Interviewer: How does a nanobody grip helices whose surface mixes greasy leucines with polar and charged side chains? That is the problem posed by this site on a plasmid stabilization protein from Pseudomonadota.

The target sequence is: MRHFFSAEALSDLQRLHDFIAQENPAAASHVARELLDGISGLRRFPRMGKRVVIAPEQQAPDEIRDWLTGNYIVRYLILDDRIIILRIWHGKEDRG

The starting nanobody is: EVQLVESGGGLVQPGGSLRLSCVGSGRIDSIFFTGWYRQAPGQEPEFLARILILGNTYYADSVKGRFTISRDLAKSTVYLQMDYLKPEDTAVYYCNALLIDDGGEAWGQGTQVTVSS

Predicted structure:
Amino acid sequence: MRHFFSAEALSDLQRLHDFIAQENPAAASHVARELLDGISGLRRFPRMGKRVVIAPEQQAPDEIRDWLTGNYIVRYLILDDRIIILRIWHGKEDRG
Amino acid sequence: EVQLVESGGGLVQPGGSLRLSCVGSGRIDSIFFTGWYRQAPGQEPEFLARILILGNTYYADSVKGRFTISRDLAKSTVYLQMDYLKPEDTAVYYCNALLIDDGGEAWGQGTQVTVSS
Repeated sequence: MRHFFSAEALSDLQRLHDFIAQENPAAASHVARELLDGISGLRRFPRMGKRVVIAPEQQAPDEIRDWLTGNYIVRYLILDDRIIILRIWHGKEDRG
Repeated sequence: EVQLVESGGGLVQPGGSLRLSCVGSGRIDSIFFTGWYRQAPGQEPEFLARILILGNTYYADSVKGRFTISRDLAKSTVYLQMDYLKPEDTAVYYCNALLIDDGGEAWGQGTQVTVSS
């Protein structure tokens, strides 16, 4: 099983990196490395993330999951032969 | 696996210019960013510039306005154009890359830049 980043996820990753890098380039590098390493692990256990809840008593399809790692939330889509990283947020960001 | 090779260093007079090259080989389509650092003897490594997978660039304040990072995707090469060089720019310059697949890092061997009259 392989994983891929959507255009939106690539933009999210770049934005999160740039926010940290303005103050601390080494920290931005470290966070990016740890986050990418963790995301690569989703291939081994694709369903370890939680199902996404759209509204009270309404959930997204079972194939869409949120995985929490440190201060970040990774939303991804599970397909038969791959996963697609859809979005990445900092835990205190508005996910709207 | 990604390999990086720097070139373009050398001896230059104050006020002069150099362009460093970082040529990548291997799985270069997996690079999240390519960046430049430098280290002078007895100093901690210093971040200089970074170009991200979507093309955004970022510079350290110490070199903003004098150094420009760019890339040629067809040649798998990232450049650091260094203008108005000063003696304090003397250092070994390294390029590095972070891989999007798993967060692995690649580093070049370094290229010496010496700014002296």

Designer: It needs to cover the hydrophobic patches while giving the polar groups partners. Every structure and binding outcome here is a prediction from modeled complexes, not a measurement. Numbering is sequential along each chain, with no antibody scheme. Mutations are always in the binder, and each mutant is compared with the reference, the best design so far.

Interviewer: Would Leu52 to Val, Ile53 to Leu and Asn56 to Ser, all in CDR2, give me a better binder?

Designer: Yes, a better predicted binder, and it becomes the reference. Val52 keeps target Gln14 but gives up His17. Leu53 reaches target Leu10, which binder Leu54 leaves and Ile100 picks up. Ser56 hydrogen-bonds to target Asp18 as well as Gln14. No single mutation can take the credit.

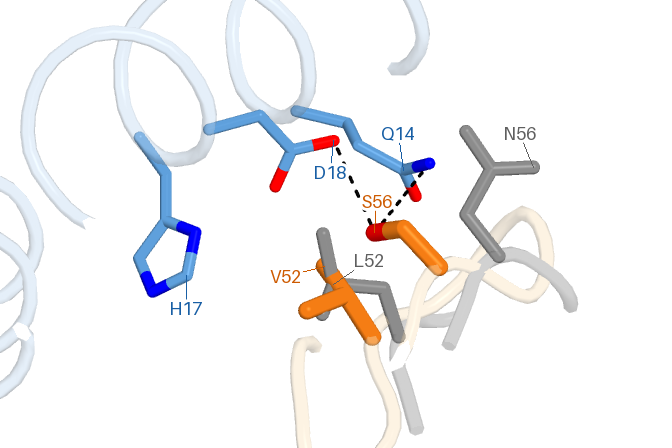
Leu52 to Val and Asn56 to Ser near target Gln14, His17 and Asp18, with old side chains gray, new ones orange and target residues blue. Dashes in these pictures mark polar contacts in a single prediction; the text follows the consensus of the predictions, so the two can differ.

Interviewer: Is Phe32 to Ile, in CDR1, bad news for binding?

Designer: Yes, very bad news in the prediction. The ring lies against target Leu13, Gln14 and His17, while isoleucine keeps only Leu13. A shorter, branched side chain probably cannot span that surface.

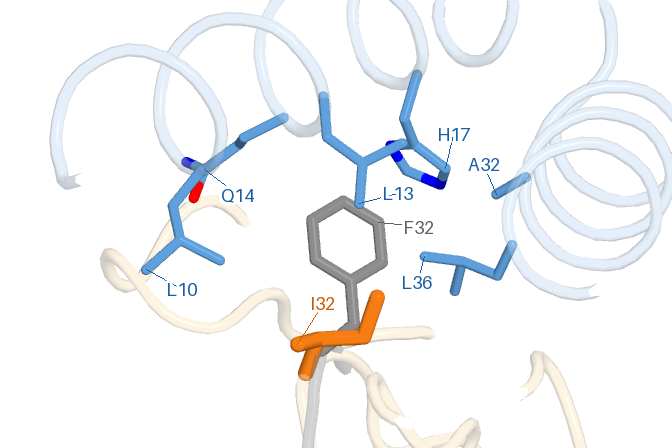
Phe32 to Ile, with target Leu13, Gln14 and His17 among the residues drawn.

Interviewer: Is the interaction likely to be reinforced by Phe33 to Thr, next door?

Designer: No, it is predicted to be severely undermined. Phenylalanine rests on target His17 and Ser29; threonine only grazes His17. Binder Arg50 also loses its hydrogen bond to His17, so the ring may support neighboring contacts.

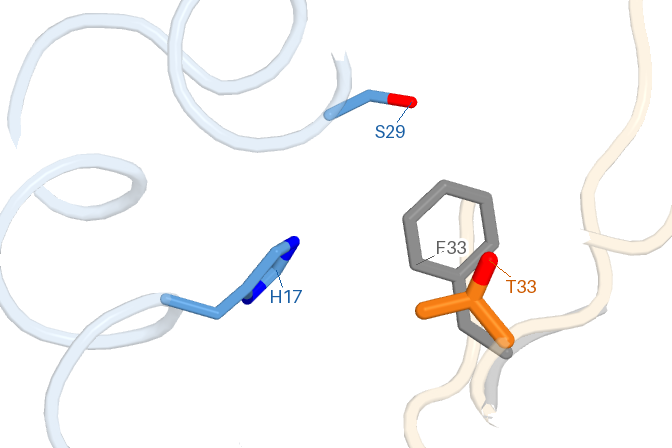
Phe33 to Thr beside target His17 and Ser29.

Interviewer: With Asp102 to Asn, in CDR3, does the binder still hold on as well?

Designer: Yes, about as well in the model, so the reference stays. Both residues merely brush target Leu36, Asp37 and Ser40, which may be why the charge matters little.

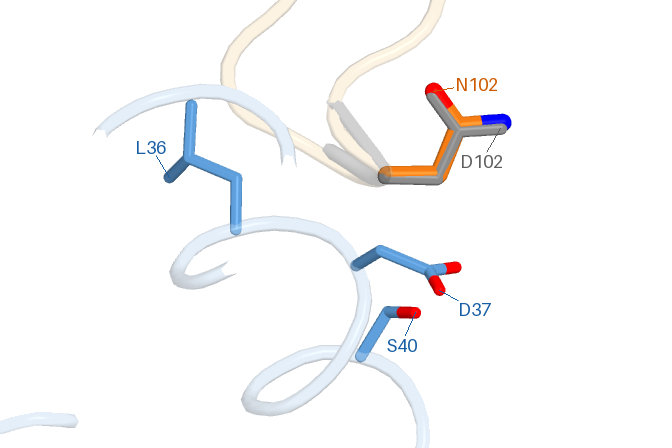
Asp102 to Asn near target Leu36, Asp37 and Ser40.

Interviewer: Does the Leu54 to Ile mutant, in CDR2, lose affinity?

Designer: Yes, much predicted affinity is lost. The backbone hydrogen bond and packing with target Gln14 survive, but contact with Ser11 goes. The two side chains are isomers, so shape probably matters, though one lost contact hardly explains so large a drop.

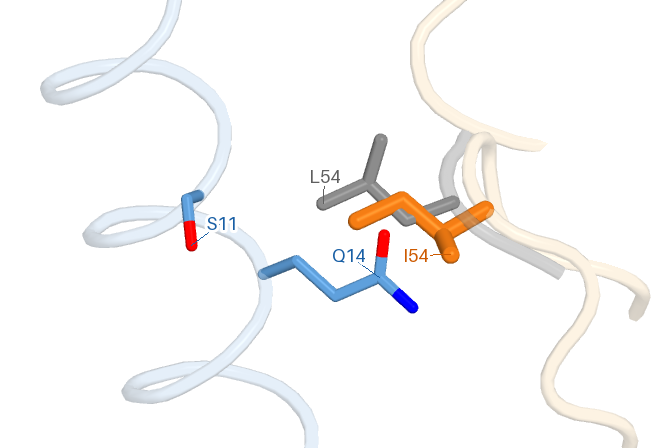
Leu54 to Ile beside target Ser11 and Gln14.

Interviewer: Would ordering Phe32 to Ala get me a better binder?

Designer: No, a far worse one by prediction, with no reliable placement on the target. A methyl group presumably cannot replace the ring's coverage of target Leu13, Gln14 and His17.

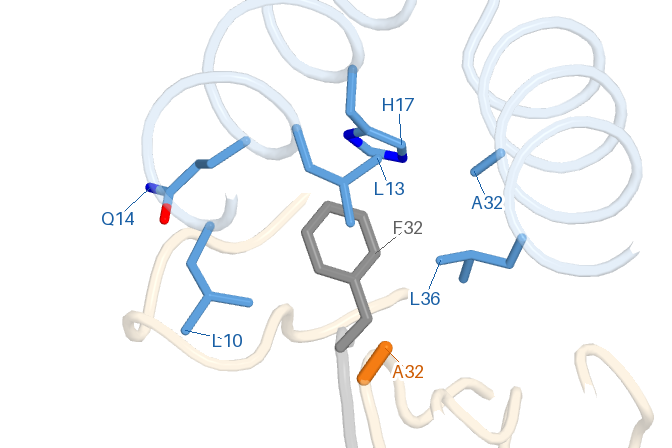
Phe32 to Ala, with target Leu13, Gln14 and His17 among the residues drawn.

Interviewer: Is combining Phe32 to Leu, Ile100 to Leu and Asp102 to Asn bad news?

Designer: Yes, predicted binding falls sharply. Leu32 only skims target Leu13, Ala32 and Leu36. In CDR3, Leu100 keeps target Phe5 and Leu10 but leaves Leu36, and Asn102 remains peripheral. Given the earlier mutants, I suspect the missing ring.

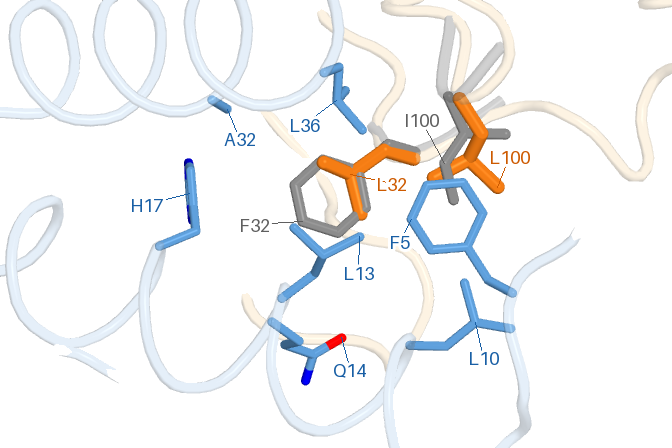
Ile100 to Leu and Phe32 to Leu amid target residues including Phe5, Leu10, Leu13 and His17.

Interviewer: Are Gly55 to Leu, Leu99 to Trp and Ile100 to Phe likely to strengthen the interaction?

Designer: No, they are expected to weaken it greatly, and the binder's position becomes uncertain. In the reference, Gly55 and Leu99 hardly meet the target, while Ile100 nestles against its Phe5, Leu10 and Leu36. All three grow, so crowding is plausible, but I cannot say where.

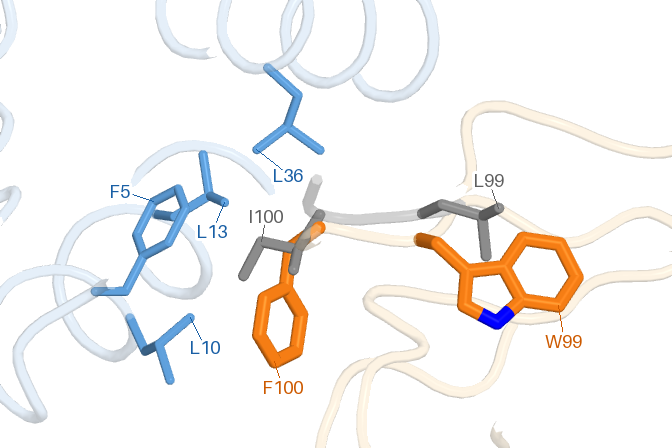
Ile100 to Phe and Leu99 to Trp near target Phe5, Leu10, Leu13 and Leu36.

Interviewer: Does a mutant with Tyr58 to Glu, Leu98 to Arg and Glu105 to Ser hold on as well?

Designer: No, its predicted hold is far weaker, without a trustworthy arrangement. Tyr58 in CDR2 covers target His17, Asp18, Ala21 and Gln22; Leu98 in CDR3 covers target Ala32, Arg33 and Leu36; Glu105 makes little contact. Glutamate near Asp18 and arginine near Arg33 could each meet repulsion.

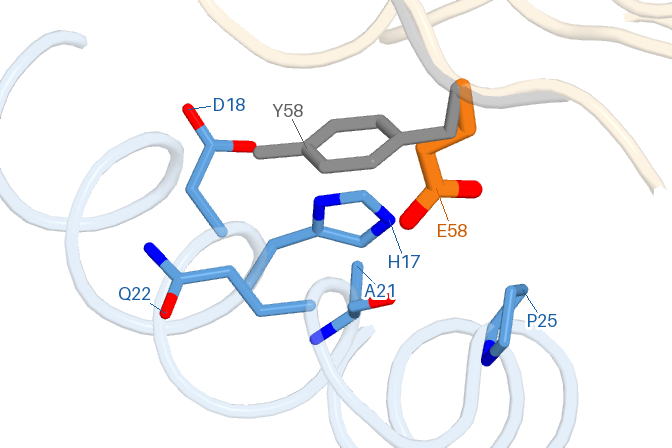
Tyr58 to Glu, overlaid on the earlier design's pose, near target His17, Asp18, Ala21, Gln22 and Pro25.

Interviewer: Does Ile100 to Leu alone cost affinity?

Designer: No, predicted affinity rises, making this the new reference. Leucine keeps target Phe5 and Leu10 but drops Leu36, and binder Asp101 loses a backbone hydrogen bond to target His3. Those contacts don't explain the gain; perhaps leucine's shape fits more comfortably.

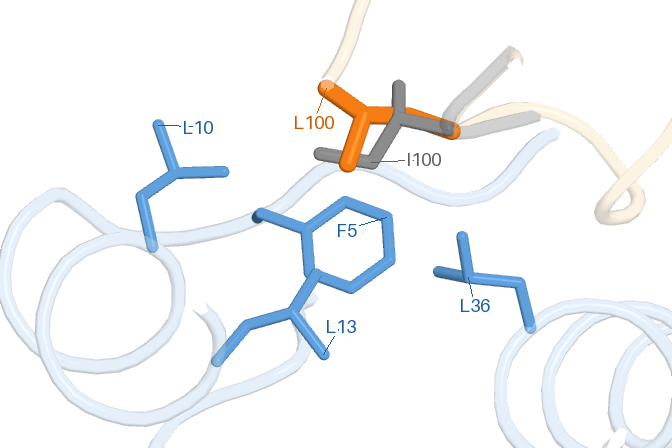
Ile100 to Leu near target Phe5, Leu10, Leu13 and Leu36.

Interviewer: Would Leu53 to Lys, Tyr58 to Phe and Leu100 to His make a better binder?

Designer: No, a roughly equivalent one in the model, so the reference stands. Lys53 loosens contact with target Leu10. Phe58 loses the hydrogen bond to target Asp18 but reaches Pro25. His100 keeps target Phe5 and Leu10 and adds a backbone hydrogen bond to His3. Gains and losses may cancel.

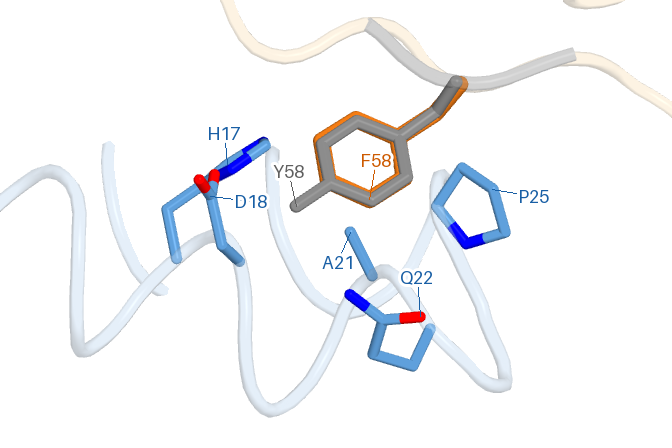
Tyr58 to Phe beside target His17, Asp18, Ala21, Gln22 and Pro25.

Interviewer: Do Arg27 to Lys, Leu54 to Ile and Leu98 to Ala spell trouble?

Designer: Yes, serious trouble for predicted binding, and no convincing complex emerges. Lys27 in CDR1 retains a positive charge where arginine sits near target Arg2. Ile54 is already costly alone, and Ala98 probably leaves target Ala32, Arg33 and Leu36 less covered.

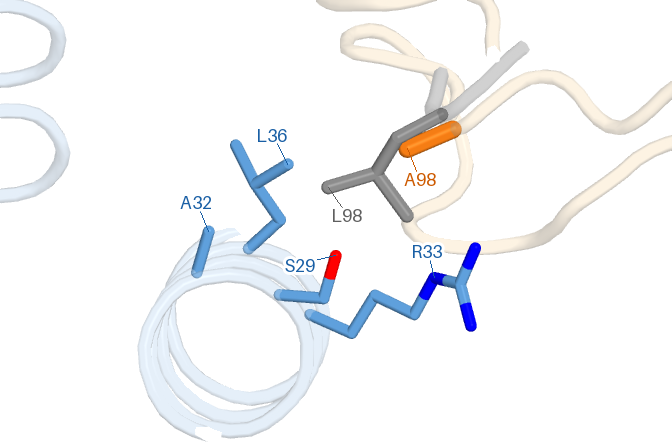
Leu98 to Ala near target Ser29, Ala32, Arg33 and Leu36.

Interviewer: Is the interaction likely to be reinforced by Phe33 to Val, Leu54 to Pro and Ser56 to Gly?

Designer: No, it is predicted to suffer badly, with no dependable docking. The mutations remove the ring on target His17, the leucine on Ser11 and Gln14, and the hydroxyl bonding to Gln14 and Asp18. Any of these could matter.

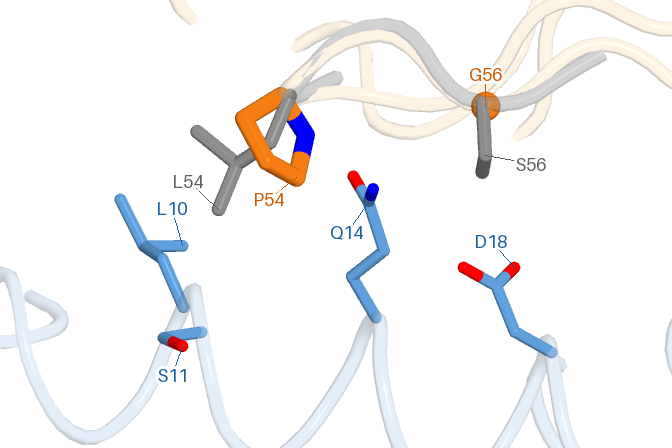
Leu54 to Pro and Ser56 to Gly, overlaid on the earlier design's pose, near target Leu10, Ser11, Gln14 and Asp18.

Interviewer: With Ser30 to Asn, Phe33 to Tyr and Tyr58 to Phe, does it hold on as well?

Designer: Yes, even better by prediction, and all three carry into the new reference. Tyr33 keeps a ring on target His17 and now hydrogen-bonds to Ser29. Phe58 keeps its packing without the bond to target Asp18, and binder Leu53 gains a backbone hydrogen bond to target Gln14. Position 30 makes no lasting contact either way. Tyr33 is a plausible contributor, but is not isolated.

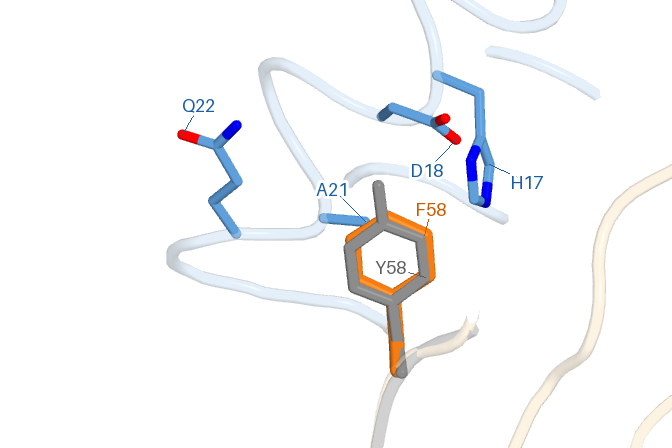
Tyr58 to Phe beside target His17, Asp18, Ala21 and Gln22.

Interviewer: Is affinity lost with Leu53 to Ile, Gly55 to Tyr and Gly103 to Arg?

Designer: Yes, predicted affinity drops. Ile53 still meets target Leu10, but both it and binder Ser56 lose hydrogen bonds to target Gln14. Tyr55 adds almost no contact, and Arg103 in CDR3 leans on target Asp37 without a salt bridge. Looser bonding to Gln14 may be responsible.

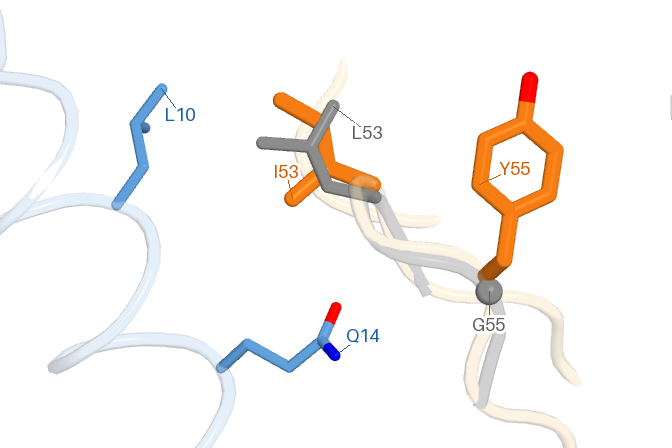
Leu53 to Ile and Gly55 to Tyr near target Leu10 and Gln14.

Interviewer: Would ordering Tyr33 to Lys give me a better binder?

Designer: No, a much worse predicted binder. Lysine still hydrogen-bonds to target Ser29 but abandons His17. As with threonine, this suggests that covering the histidine matters more than offering a polar group.

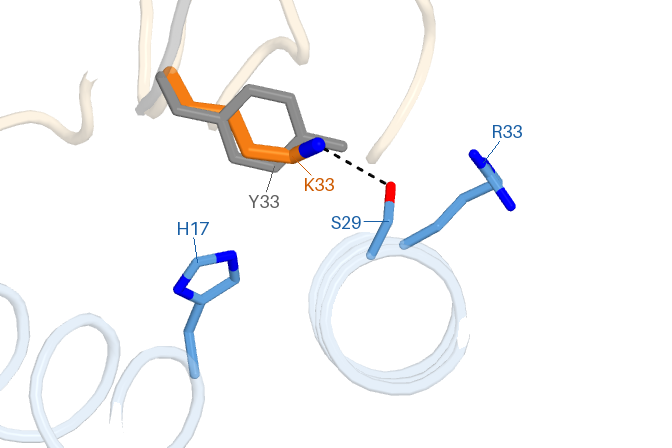
Tyr33 to Lys near target His17, Ser29 and Arg33.

Interviewer: Are Tyr33 to Phe, Val52 to Ser and Glu105 to Asp bad news?

Designer: Yes, very bad news in the model. Phe33 loses the hydrogen bond to target Ser29, while Ser52 gains one to Gln14. Asp105 keeps glutamate's salt bridge with target Arg33 but not its packing. Binder Phe58 and Leu98 also slip off target Gln22 and Ala32, respectively. Several small losses may add up.

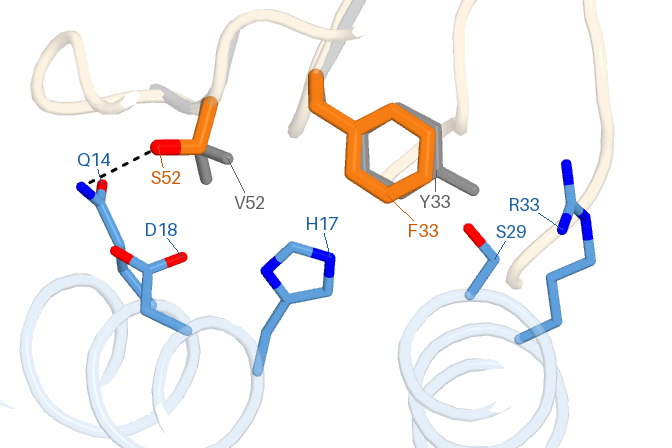
Tyr33 to Phe and Val52 to Ser near target Gln14, His17, Asp18, Ser29 and Arg33.

Interviewer: Which design comes out best overall?

Designer: The reference carrying Asn30, Tyr33, Val52, Leu53, Ser56, Phe58 and Leu100. It is predicted to bind far better than the start, with a confidently modeled interface.

Its sequence is: EVQLVESGGGLVQPGGSLRLSCVGSGRIDNIFYTGWYRQAPGQEPEFLARIVLLGSTFYADSVKGRFTISRDLAKSTVYLQMDYLKPEDTAVYYCNALLLDDGGEAWGQGTQVTVSS

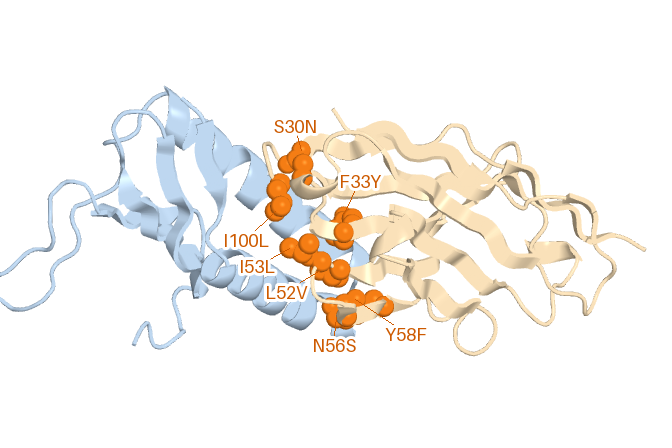
The whole final complex, with the target pale blue, the binder pale orange and side chains that differ from the start as orange spheres.

Interviewer: What does this target want from a binder?

Designer: The predictions favor aromatic rings around its His17: binder Phe32, which also covers target Leu13 and Gln14, and Tyr33, which also bonds to target Ser29. They favor leucine over isoleucine at binder position 54, against target Ser11 and Gln14, and at 100, against target Phe5 and Leu10.

With less direct evidence, they favor a ring at 58 over target Ala21 and Gln22, Leu98 against target Leu36, and Val52 and Leu53 along target Gln14 and Leu10. Polar partners complete the modeled interface: binder Arg50 for target His17, Ser56 for Gln14 and Asp18, and Glu105 for Arg33.

Above all, they argue against losing either CDR1 ring or swapping Leu54 for isoleucine. More tentatively, avoid charges at 58 and 98 together, or enlarging 55, 99 and 100 at once.